Interviewer: The target is peptidyl-tRNA hydrolase from Bilateria.

Target sequence: MTSLVQYVVVRGDLYHKMKWPIGAMIAQACHACTSIICLYKDDPNVLEYTADLDNMRKVVLEAKDEENLCSLAEALQQNDVDSKLWIEQPENIATCLVTKPYKKEDVQRFFKNLKLFK

Starting minibinder: PDYEAMVAQLPEGTPEHLSVTLMMYEAQYEKAAAALKAELAASGVLSKKEKEQKKMTFLEYYNQAEIDAHLKFQDMQ

Here is the predicted structure of the unmutated complex.
Amino acid sequence: MTSLVQYVVVRGDLYHKMKWPIGAMIAQACHACTSIICLYKDDPNVLEYTADLDNMRKVVLEAKDEENLCSLAEALQQNDVDSKLWIEQPENIATCLVTKPYKKEDVQRFFKNLKLFK
Amino acid sequence: PDYEAMVAQLPEGTPEHLSVTLMMYEAQYEKAAAALKAELAASGVLSKKEKEQKKMTFLEYYNQAEIDAHLKFQDMQ
Repeated sequence: MTSLVQYVVVRGDLYHKMKWPIGAMIAQACHACTSIICLYKDDPNVLEYTADLDNMRKVVLEAKDEENLCSLAEALQQNDVDSKLWIEQPENIATCLVTKPYKKEDVQRFFKNLKLFK
Repeated sequence: PDYEAMVAQLPEGTPEHLSVTLMMYEAQYEKAAAALKAELAASGVLSKKEKEQKKMTFLEYYNQAEIDAHLKFQDMQ
């Protein structure tokens, strides 16, 4: 039984405007998700989330651009919501922001204005 | 297209059901957004900030409906 969800926010402009291949977009989310789980491996929410490996729910949303993504990361930090902002090399640009797993109601206020990545 | 009828005929838990459900919400959003635009254009009492807040609340409602549909699909896997 898990009510936890991980929010994953990618930069929509990389895909829609700059035409990054879908595999490169997926890799950004994979990098960010792997990184945050490792960084918070002892966190109670992470332990609960990964205790049921067949039911690790995610919501994948899109931000407009790098500025939008970074502003969201700052807002999460200021509100003690743990997150990881993935910086892709060699370009040195932010590409993906992920949260630790949280109950949806605890963090959904930060994501209400973002659309599903389609 | 009658997305509500299409959704009713598709098995829940399939990618097709989710896809048409999201199309349904997008169509509902577009229709209701046109109505809201007309309502706000007729309003003489709402400030620019208040009009923007109403538009944002409206968008957030449909975003949440789509996110909930996506999570329900994942729960059924």

Designer: All structures and binding effects here are computed, not measured.

Interviewer: Is binding impaired by changing the binder's asparagine 63 to arginine?

Designer: Yes, predicted binding is impaired, so the start remains the running best. Asn63, on helix 3, hydrogen-bonds to the backbone of target Lys112 and Leu114. With arginine, the binder cannot be placed reliably. A short amide probably fits against that loop better than a long, charged side chain.

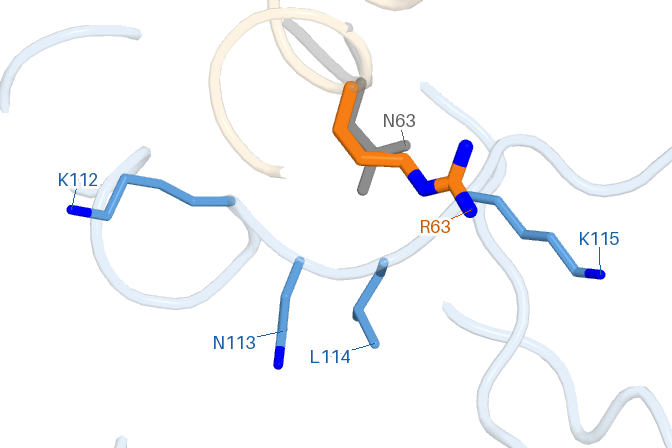
Asparagine 63 to arginine near target Lys112 to Lys115, with the old side chain gray, the new one orange and target residues blue. Only one of the repeated predictions is pictured each time, with dashes for its possible hydrogen bonds; the discussion ignores those that don't recur across predictions.

Interviewer: Where does glutamate 66 to glutamine, with aspartate 68 to tryptophan, stand against the running best?

Designer: Far behind in predicted binding. These helix 3 acids form salt bridges, Glu66 with target Lys118 and Asp68 with target Lys104. The variant has no dependable bound structure. Losing both charges is a plausible cause, though tryptophan's bulk could also matter.

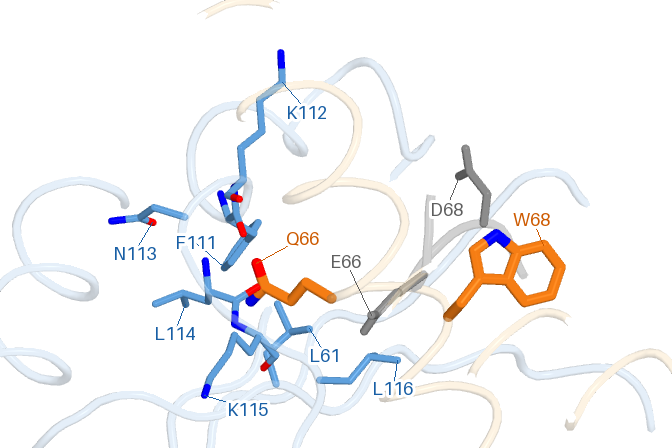
Glutamate 66 to glutamine and aspartate 68 to tryptophan, overlaid on the earlier pose, with target Leu61 and Phe111 to Leu116.

Interviewer: I only have budget for variants that improve binding. Does glutamine 64 to glutamate qualify?

Designer: It qualifies; predicted binding goes up, and this becomes the running best. Gln64, on helix 3, only grazes target Lys104 and Gln108. Glutamate has nearly the same shape but carries a negative charge, and it forms a salt bridge with that lysine, which likely explains the gain.

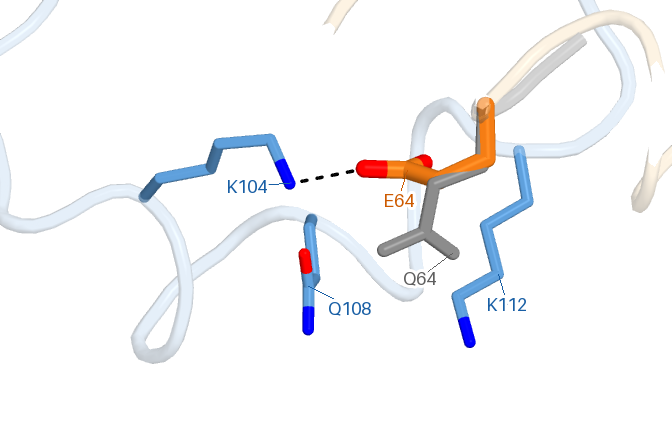
Glutamine 64 to glutamate, with target Lys104, Gln108 and Lys112.

Interviewer: Is binding impaired by glutamate 26 to aspartate plus histidine 70 to valine?

Designer: Not at all; it's predicted to be enhanced, and both edits carry forward. On helix 2, Glu26 pairs with target Lys115 and Lys118, while the shorter aspartate keeps only Lys118. On helix 3, His70 brushes target Lys58 and Leu116, whereas valine packs against that leucine. The hydrophobic contact may drive the gain, but neither edit is tested alone.

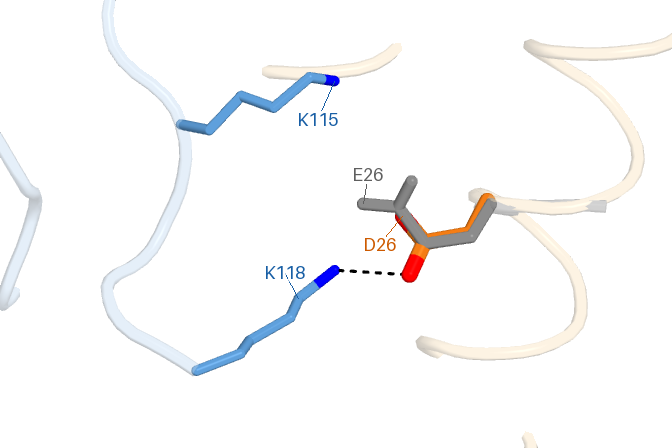
Glutamate 26 to aspartate, with target Lys115 and Lys118.

Interviewer: Where does aspartate 26 to tyrosine, with glutamine 74 to glutamate, stand?

Designer: Far behind the running best, as modelled. Tyr26 loses the salt bridge to target Lys118 and finds no lasting substitute. Glu74, on helix 3, keeps glutamine's packing against target Arg57 and its hydrogen bond to the Lys58 backbone. Binder Glu64 also switches its salt bridge from target Lys104 to Lys112. The lost acid at 26 seems the likelier cause.

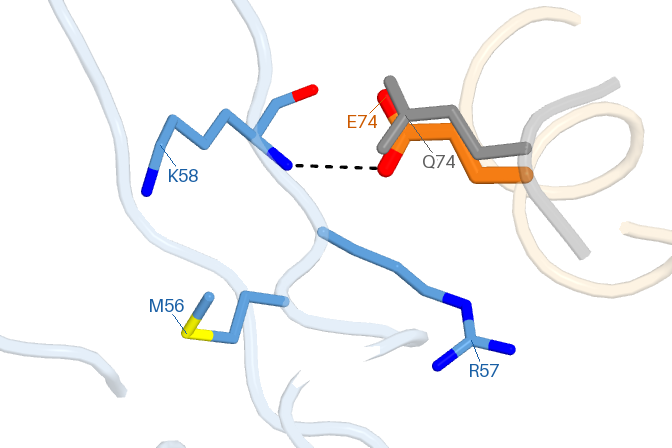
Glutamine 74 to glutamate, with target Met56, Arg57 and Lys58.

Interviewer: Does glutamate 60 to tryptophan plus leucine 71 to proline earn a place in my budget?

Designer: It doesn't; predicted binding drops sharply, with no trustworthy placement. In the running best, Glu60 rests against target Lys112, and Leu71 against target Arg57, Val59 and Lys104. Both belong to helix 3, which proline may distort because it cannot donate a backbone hydrogen bond.

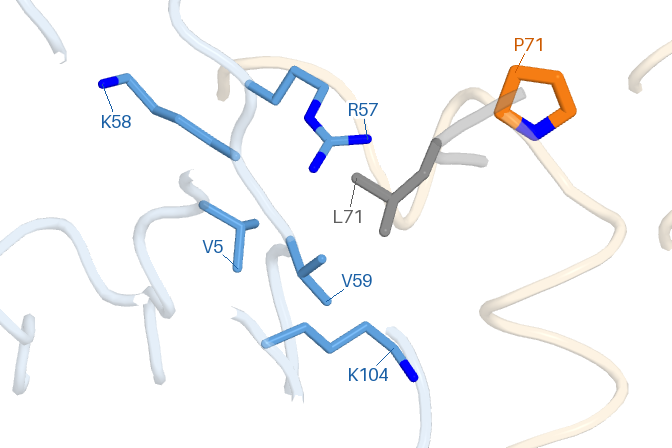
Leucine 71 to proline, overlaid on the earlier pose, with target Arg57, Val59 and Lys104.

Interviewer: Is binding impaired by lysine 48 to glutamate?

Designer: No, predicted binding is preserved, and the running best stays. Neither side chain at this helix 3 position keeps contact with the target, which probably explains why reversing the charge matters so little.

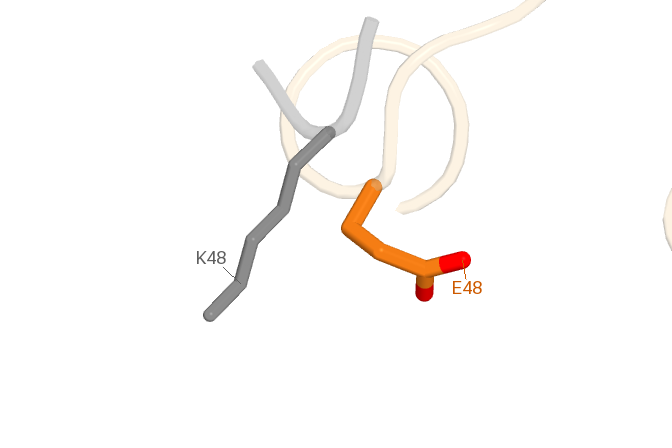
Lysine 48 to glutamate, with no target residue near enough to draw.

Interviewer: How does asparagine 63 to methionine, with leucine 71 to histidine, compare with the running best?

Designer: It's predicted to be far behind, and its bound position is uncertain. Methionine's side chain cannot replace Asn63's hydrogen bonds to the target backbone, and histidine puts a polar ring where leucine meets target Val59. Either could hurt.

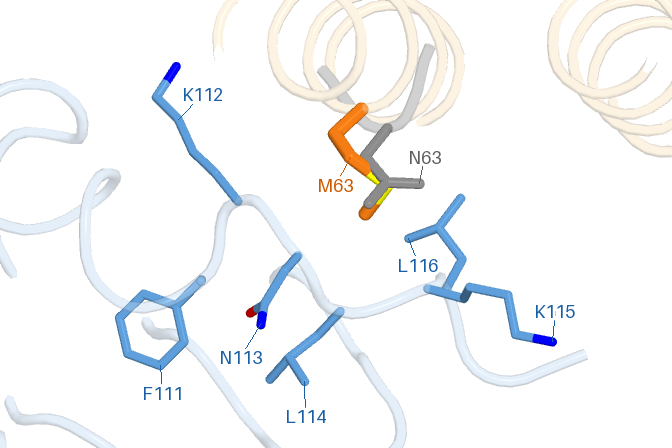
Asparagine 63 to methionine, with target Phe111 to Leu116.

Interviewer: Does glutamate 60 to lysine plus asparagine 63 to leucine qualify as an improvement?

Designer: It doesn't; computed binding falls a long way. Leu63 lies against target Lys112 and Lys115 but lacks the backbone hydrogen bonds, suggesting that similar size is not enough. Lys60 hardly reaches target Lys112, perhaps because like charges repel. Binder Glu64 also loses its bridge to target Lys104.

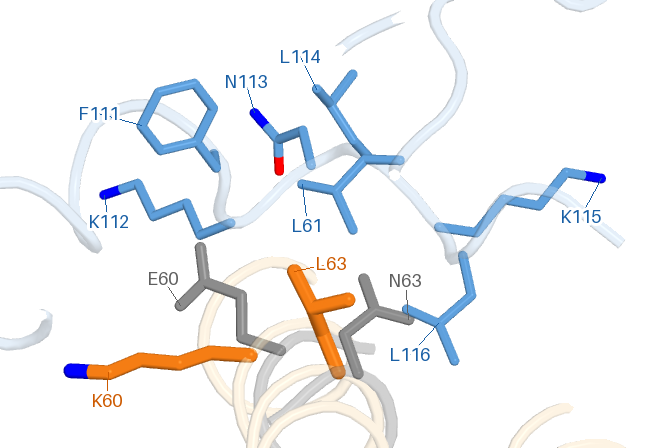
Asparagine 63 to leucine and glutamate 60 to lysine, with target Leu61 and Phe111 to Leu116.

Interviewer: Is binding impaired by asparagine 63 to valine with glutamine 74 to arginine?

Designer: Yes, heavily, in the prediction. Val63 touches target Leu114 and Lys115 without asparagine's hydrogen bonds. Arg74 stays against target Arg57, but its hydrogen bond goes to the backbone of target Asp54 instead of Lys58. The missing amide at 63 is again a suspect, as is placing two arginines together.

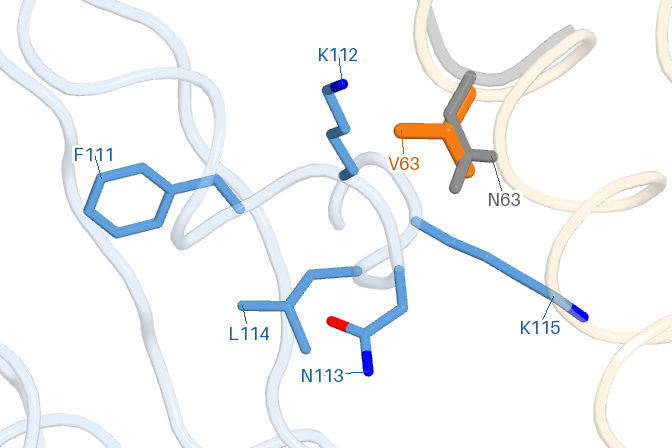
Asparagine 63 to valine, with target Phe111 to Lys115.

Interviewer: Where does leucine 71 to methionine, with glutamine 74 to tyrosine, stand?

Designer: Behind the running best in predicted binding. Tyr74 retains glutamine's contacts, but Met71 only skims target Arg57 and Val59 and no longer packs against Lys104. Branched leucine seems to fill this spot better than flexible methionine, although tyrosine may share the blame.

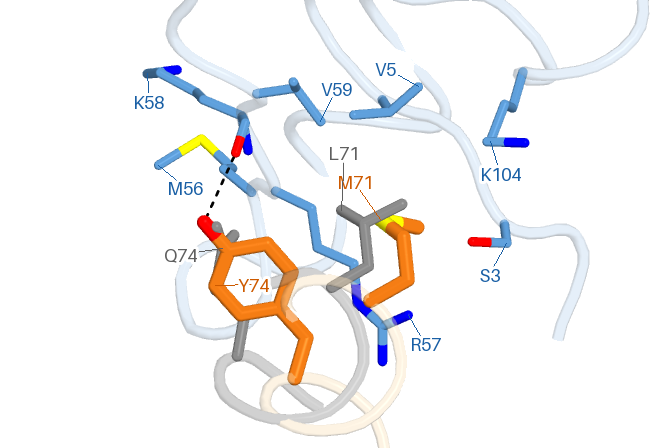
Leucine 71 to methionine and glutamine 74 to tyrosine, with target Met56 to Val59 and Lys104.

Interviewer: Is aspartate 26 to leucine plus leucine 71 to serine worth my budget?

Designer: It isn't; expected binding goes down steeply, and no convincing complex emerges. Leu26 cannot form a salt bridge with target Lys118, and Ser71 is probably too small and polar to cover target Val59. Their effects can't be separated.

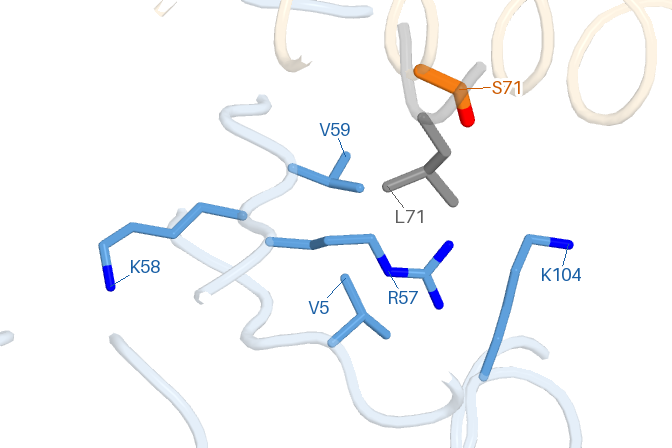
Leucine 71 to serine, overlaid on the earlier pose, with target Arg57, Val59 and Lys104.

Interviewer: Is binding impaired by leucine 71 to aspartate alone?

Designer: Yes, modelled binding is impaired. Asp71 gains a salt bridge to target Lys104, but binder Glu64 and Asp68 lose theirs. Leucine's packing goes too, as does binder Ile67's contact with target Leu61. Another acid apparently competes for a lysine that already has partners, while sacrificing hydrophobic contact.

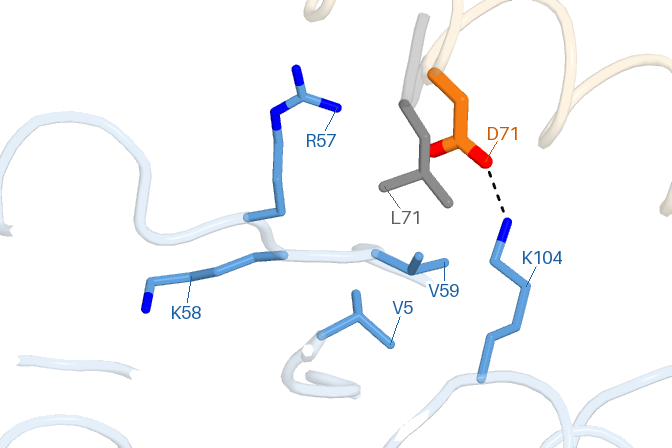
Leucine 71 to aspartate, with target Arg57, Val59 and Lys104.

Interviewer: Where does phenylalanine 58 to leucine, with isoleucine 67 to valine, stand?

Designer: Ahead in predicted binding, so both helix 3 edits join the running best. Binder position 58 has no persistent target contact before or after. Ile67 packs against target Val59 and Leu61, while the smaller valine keeps only Val59. The contacts don't explain this gain.

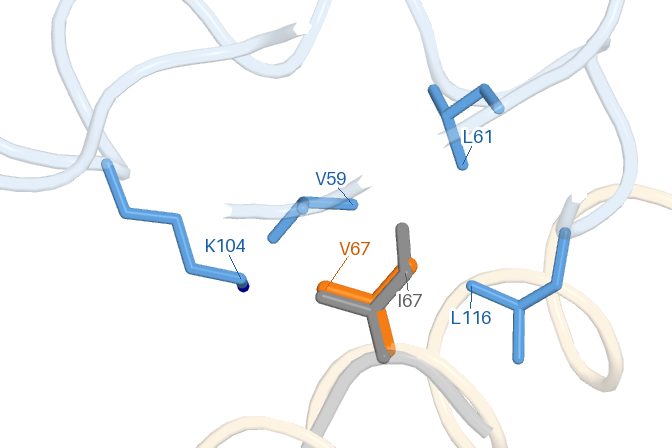
Isoleucine 67 to valine, with target Val59, Leu61, Lys104 and Leu116.

Interviewer: Does asparagine 63 to tryptophan plus valine 67 to leucine qualify for the budget?

Designer: It doesn't; predicted binding is much weaker. Trp63 lies against target Gln108, Phe111 and Lys112, with backbone hydrogen bonds to Phe111 and Leu114. Leu67 reaches target Lys104 as well as Val59. However, binder Glu64 stops packing against target Lys112, and binder Leu71 against target Lys104. The larger side chains may make their contacts at their neighbours' expense.

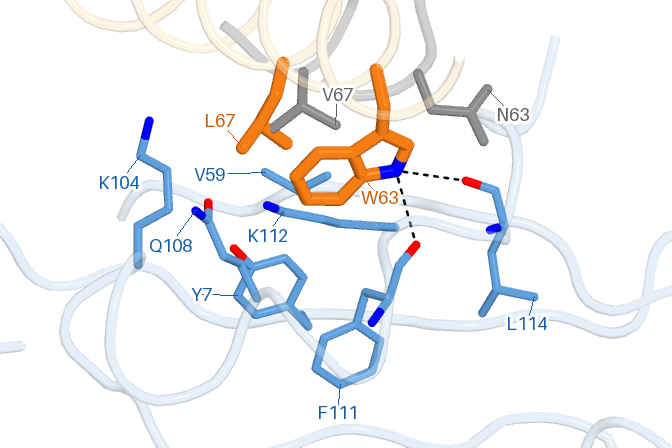
Asparagine 63 to tryptophan and valine 67 to leucine, with target Val59, Lys104, Gln108, Phe111, Lys112 and Leu114.

Interviewer: Is binding impaired by aspartate 26 to asparagine with glutamate 64 to aspartate?

Designer: Yes, it's predicted to suffer. Asn26 loses the bridge to target Lys118 despite its similar shape, which points to charge. Asp64 still pairs with target Lys104 but no longer packs against Lys112, and binder Asn63 loses its packing with target Lys115. Both edits may contribute.

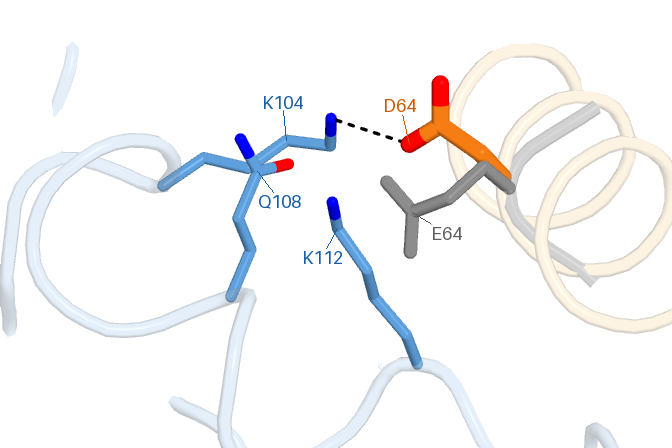
Glutamate 64 to aspartate, with target Lys104, Gln108 and Lys112.

Interviewer: Where does glutamine 74 to methionine stand relative to the running best?

Designer: About level in computed binding, so glutamine stays. Methionine keeps the packing against target Arg57 and gives up the hydrogen bond to the Lys58 backbone. That bond seems to add little, or methionine's packing makes up for it.

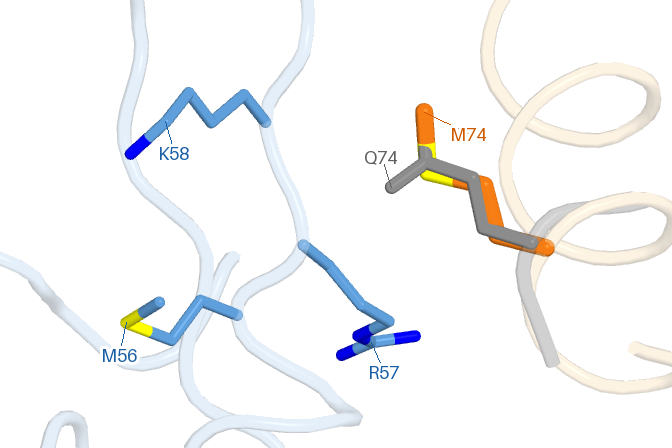
Glutamine 74 to methionine, with target Met56, Arg57 and Lys58.

Interviewer: Should my budget cover glutamate 60 to tyrosine plus aspartate 75 to tyrosine?

Designer: No; predicted binding goes down. Tyr60 touches target Asn113 as well as Lys112, while Tyr75, on helix 3, trades a salt bridge with target Arg57 for packing. Binder Leu71 loses contact with that arginine, and binder Asn63 with target Lys115. The rings apparently fail to repay those losses.

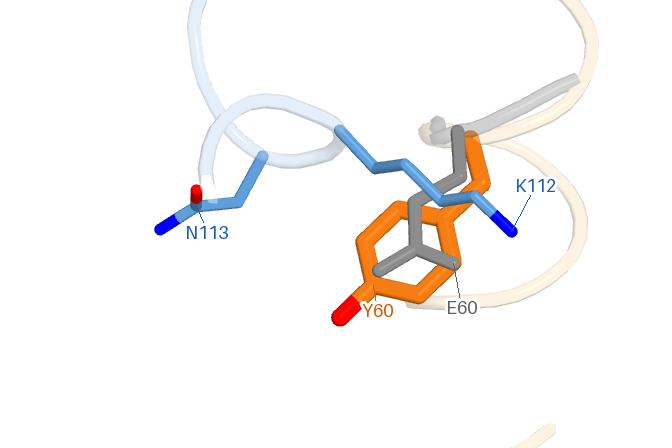
Glutamate 60 to tyrosine, with target Lys112 and Asn113.

Interviewer: Is binding impaired by aspartate 26 to tryptophan?

Designer: Yes, impaired in the prediction. Tryptophan gives up the salt bridge to target Lys118 and only grazes Lys115. Binder Glu66 gains a bridge to target Lys115, seemingly too little to compensate. This single edit is the clearest support for an acid at 26.

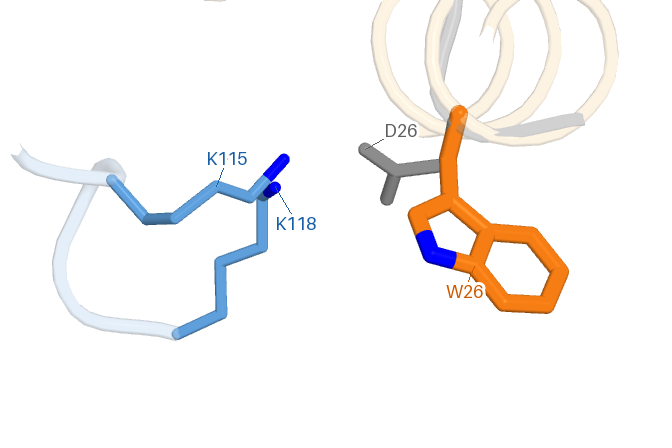
Aspartate 26 to tryptophan, with target Lys115 and Lys118.

Interviewer: Which design is best overall?

Designer: The one combining glutamate 26 to aspartate, phenylalanine 58 to leucine, glutamine 64 to glutamate, isoleucine 67 to valine and histidine 70 to valine. It's predicted to bind far better than the start, with a confidently modelled interface.

Its sequence: PDYEAMVAQLPEGTPEHLSVTLMMYDAQYEKAAAALKAELAASGVLSKKEKEQKKMTLLEYYNEAEVDAVLKFQDMQ

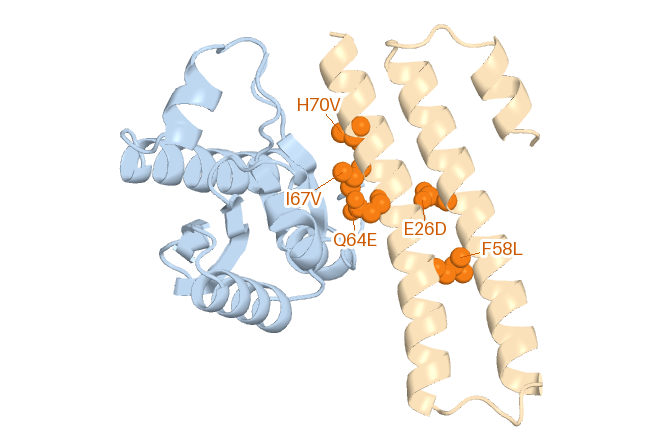
The whole final complex, with the target pale blue, the binder pale orange and side chains that differ from the start as orange spheres.

Interviewer: What does this target want from a binder?

Designer: The predictions favor acids facing its positive side chains: binder Asp26 and Glu66 for target Lys118, binder Glu64 and Asp68 for target Lys104, and binder Asp75 for target Arg57. They favor asparagine at binder position 63, bonding to the backbone of target Lys112 and Leu114, with binder Glu60 resting against Lys112. Every variant replacing Asn63 falls behind, though only arginine is tested alone.

They also favor modestly sized hydrophobic side chains: binder Val67 and Leu71 against target Val59, and binder Leu22 and Val70 against target Leu116. Binder position 74 tolerates methionine, and 48 a charge reversal. The predictions argue against removing the interface acids, putting bulky or nonpolar residues at 63, and placing polar residues or proline at 71, even when the replacement makes a new contact of its own.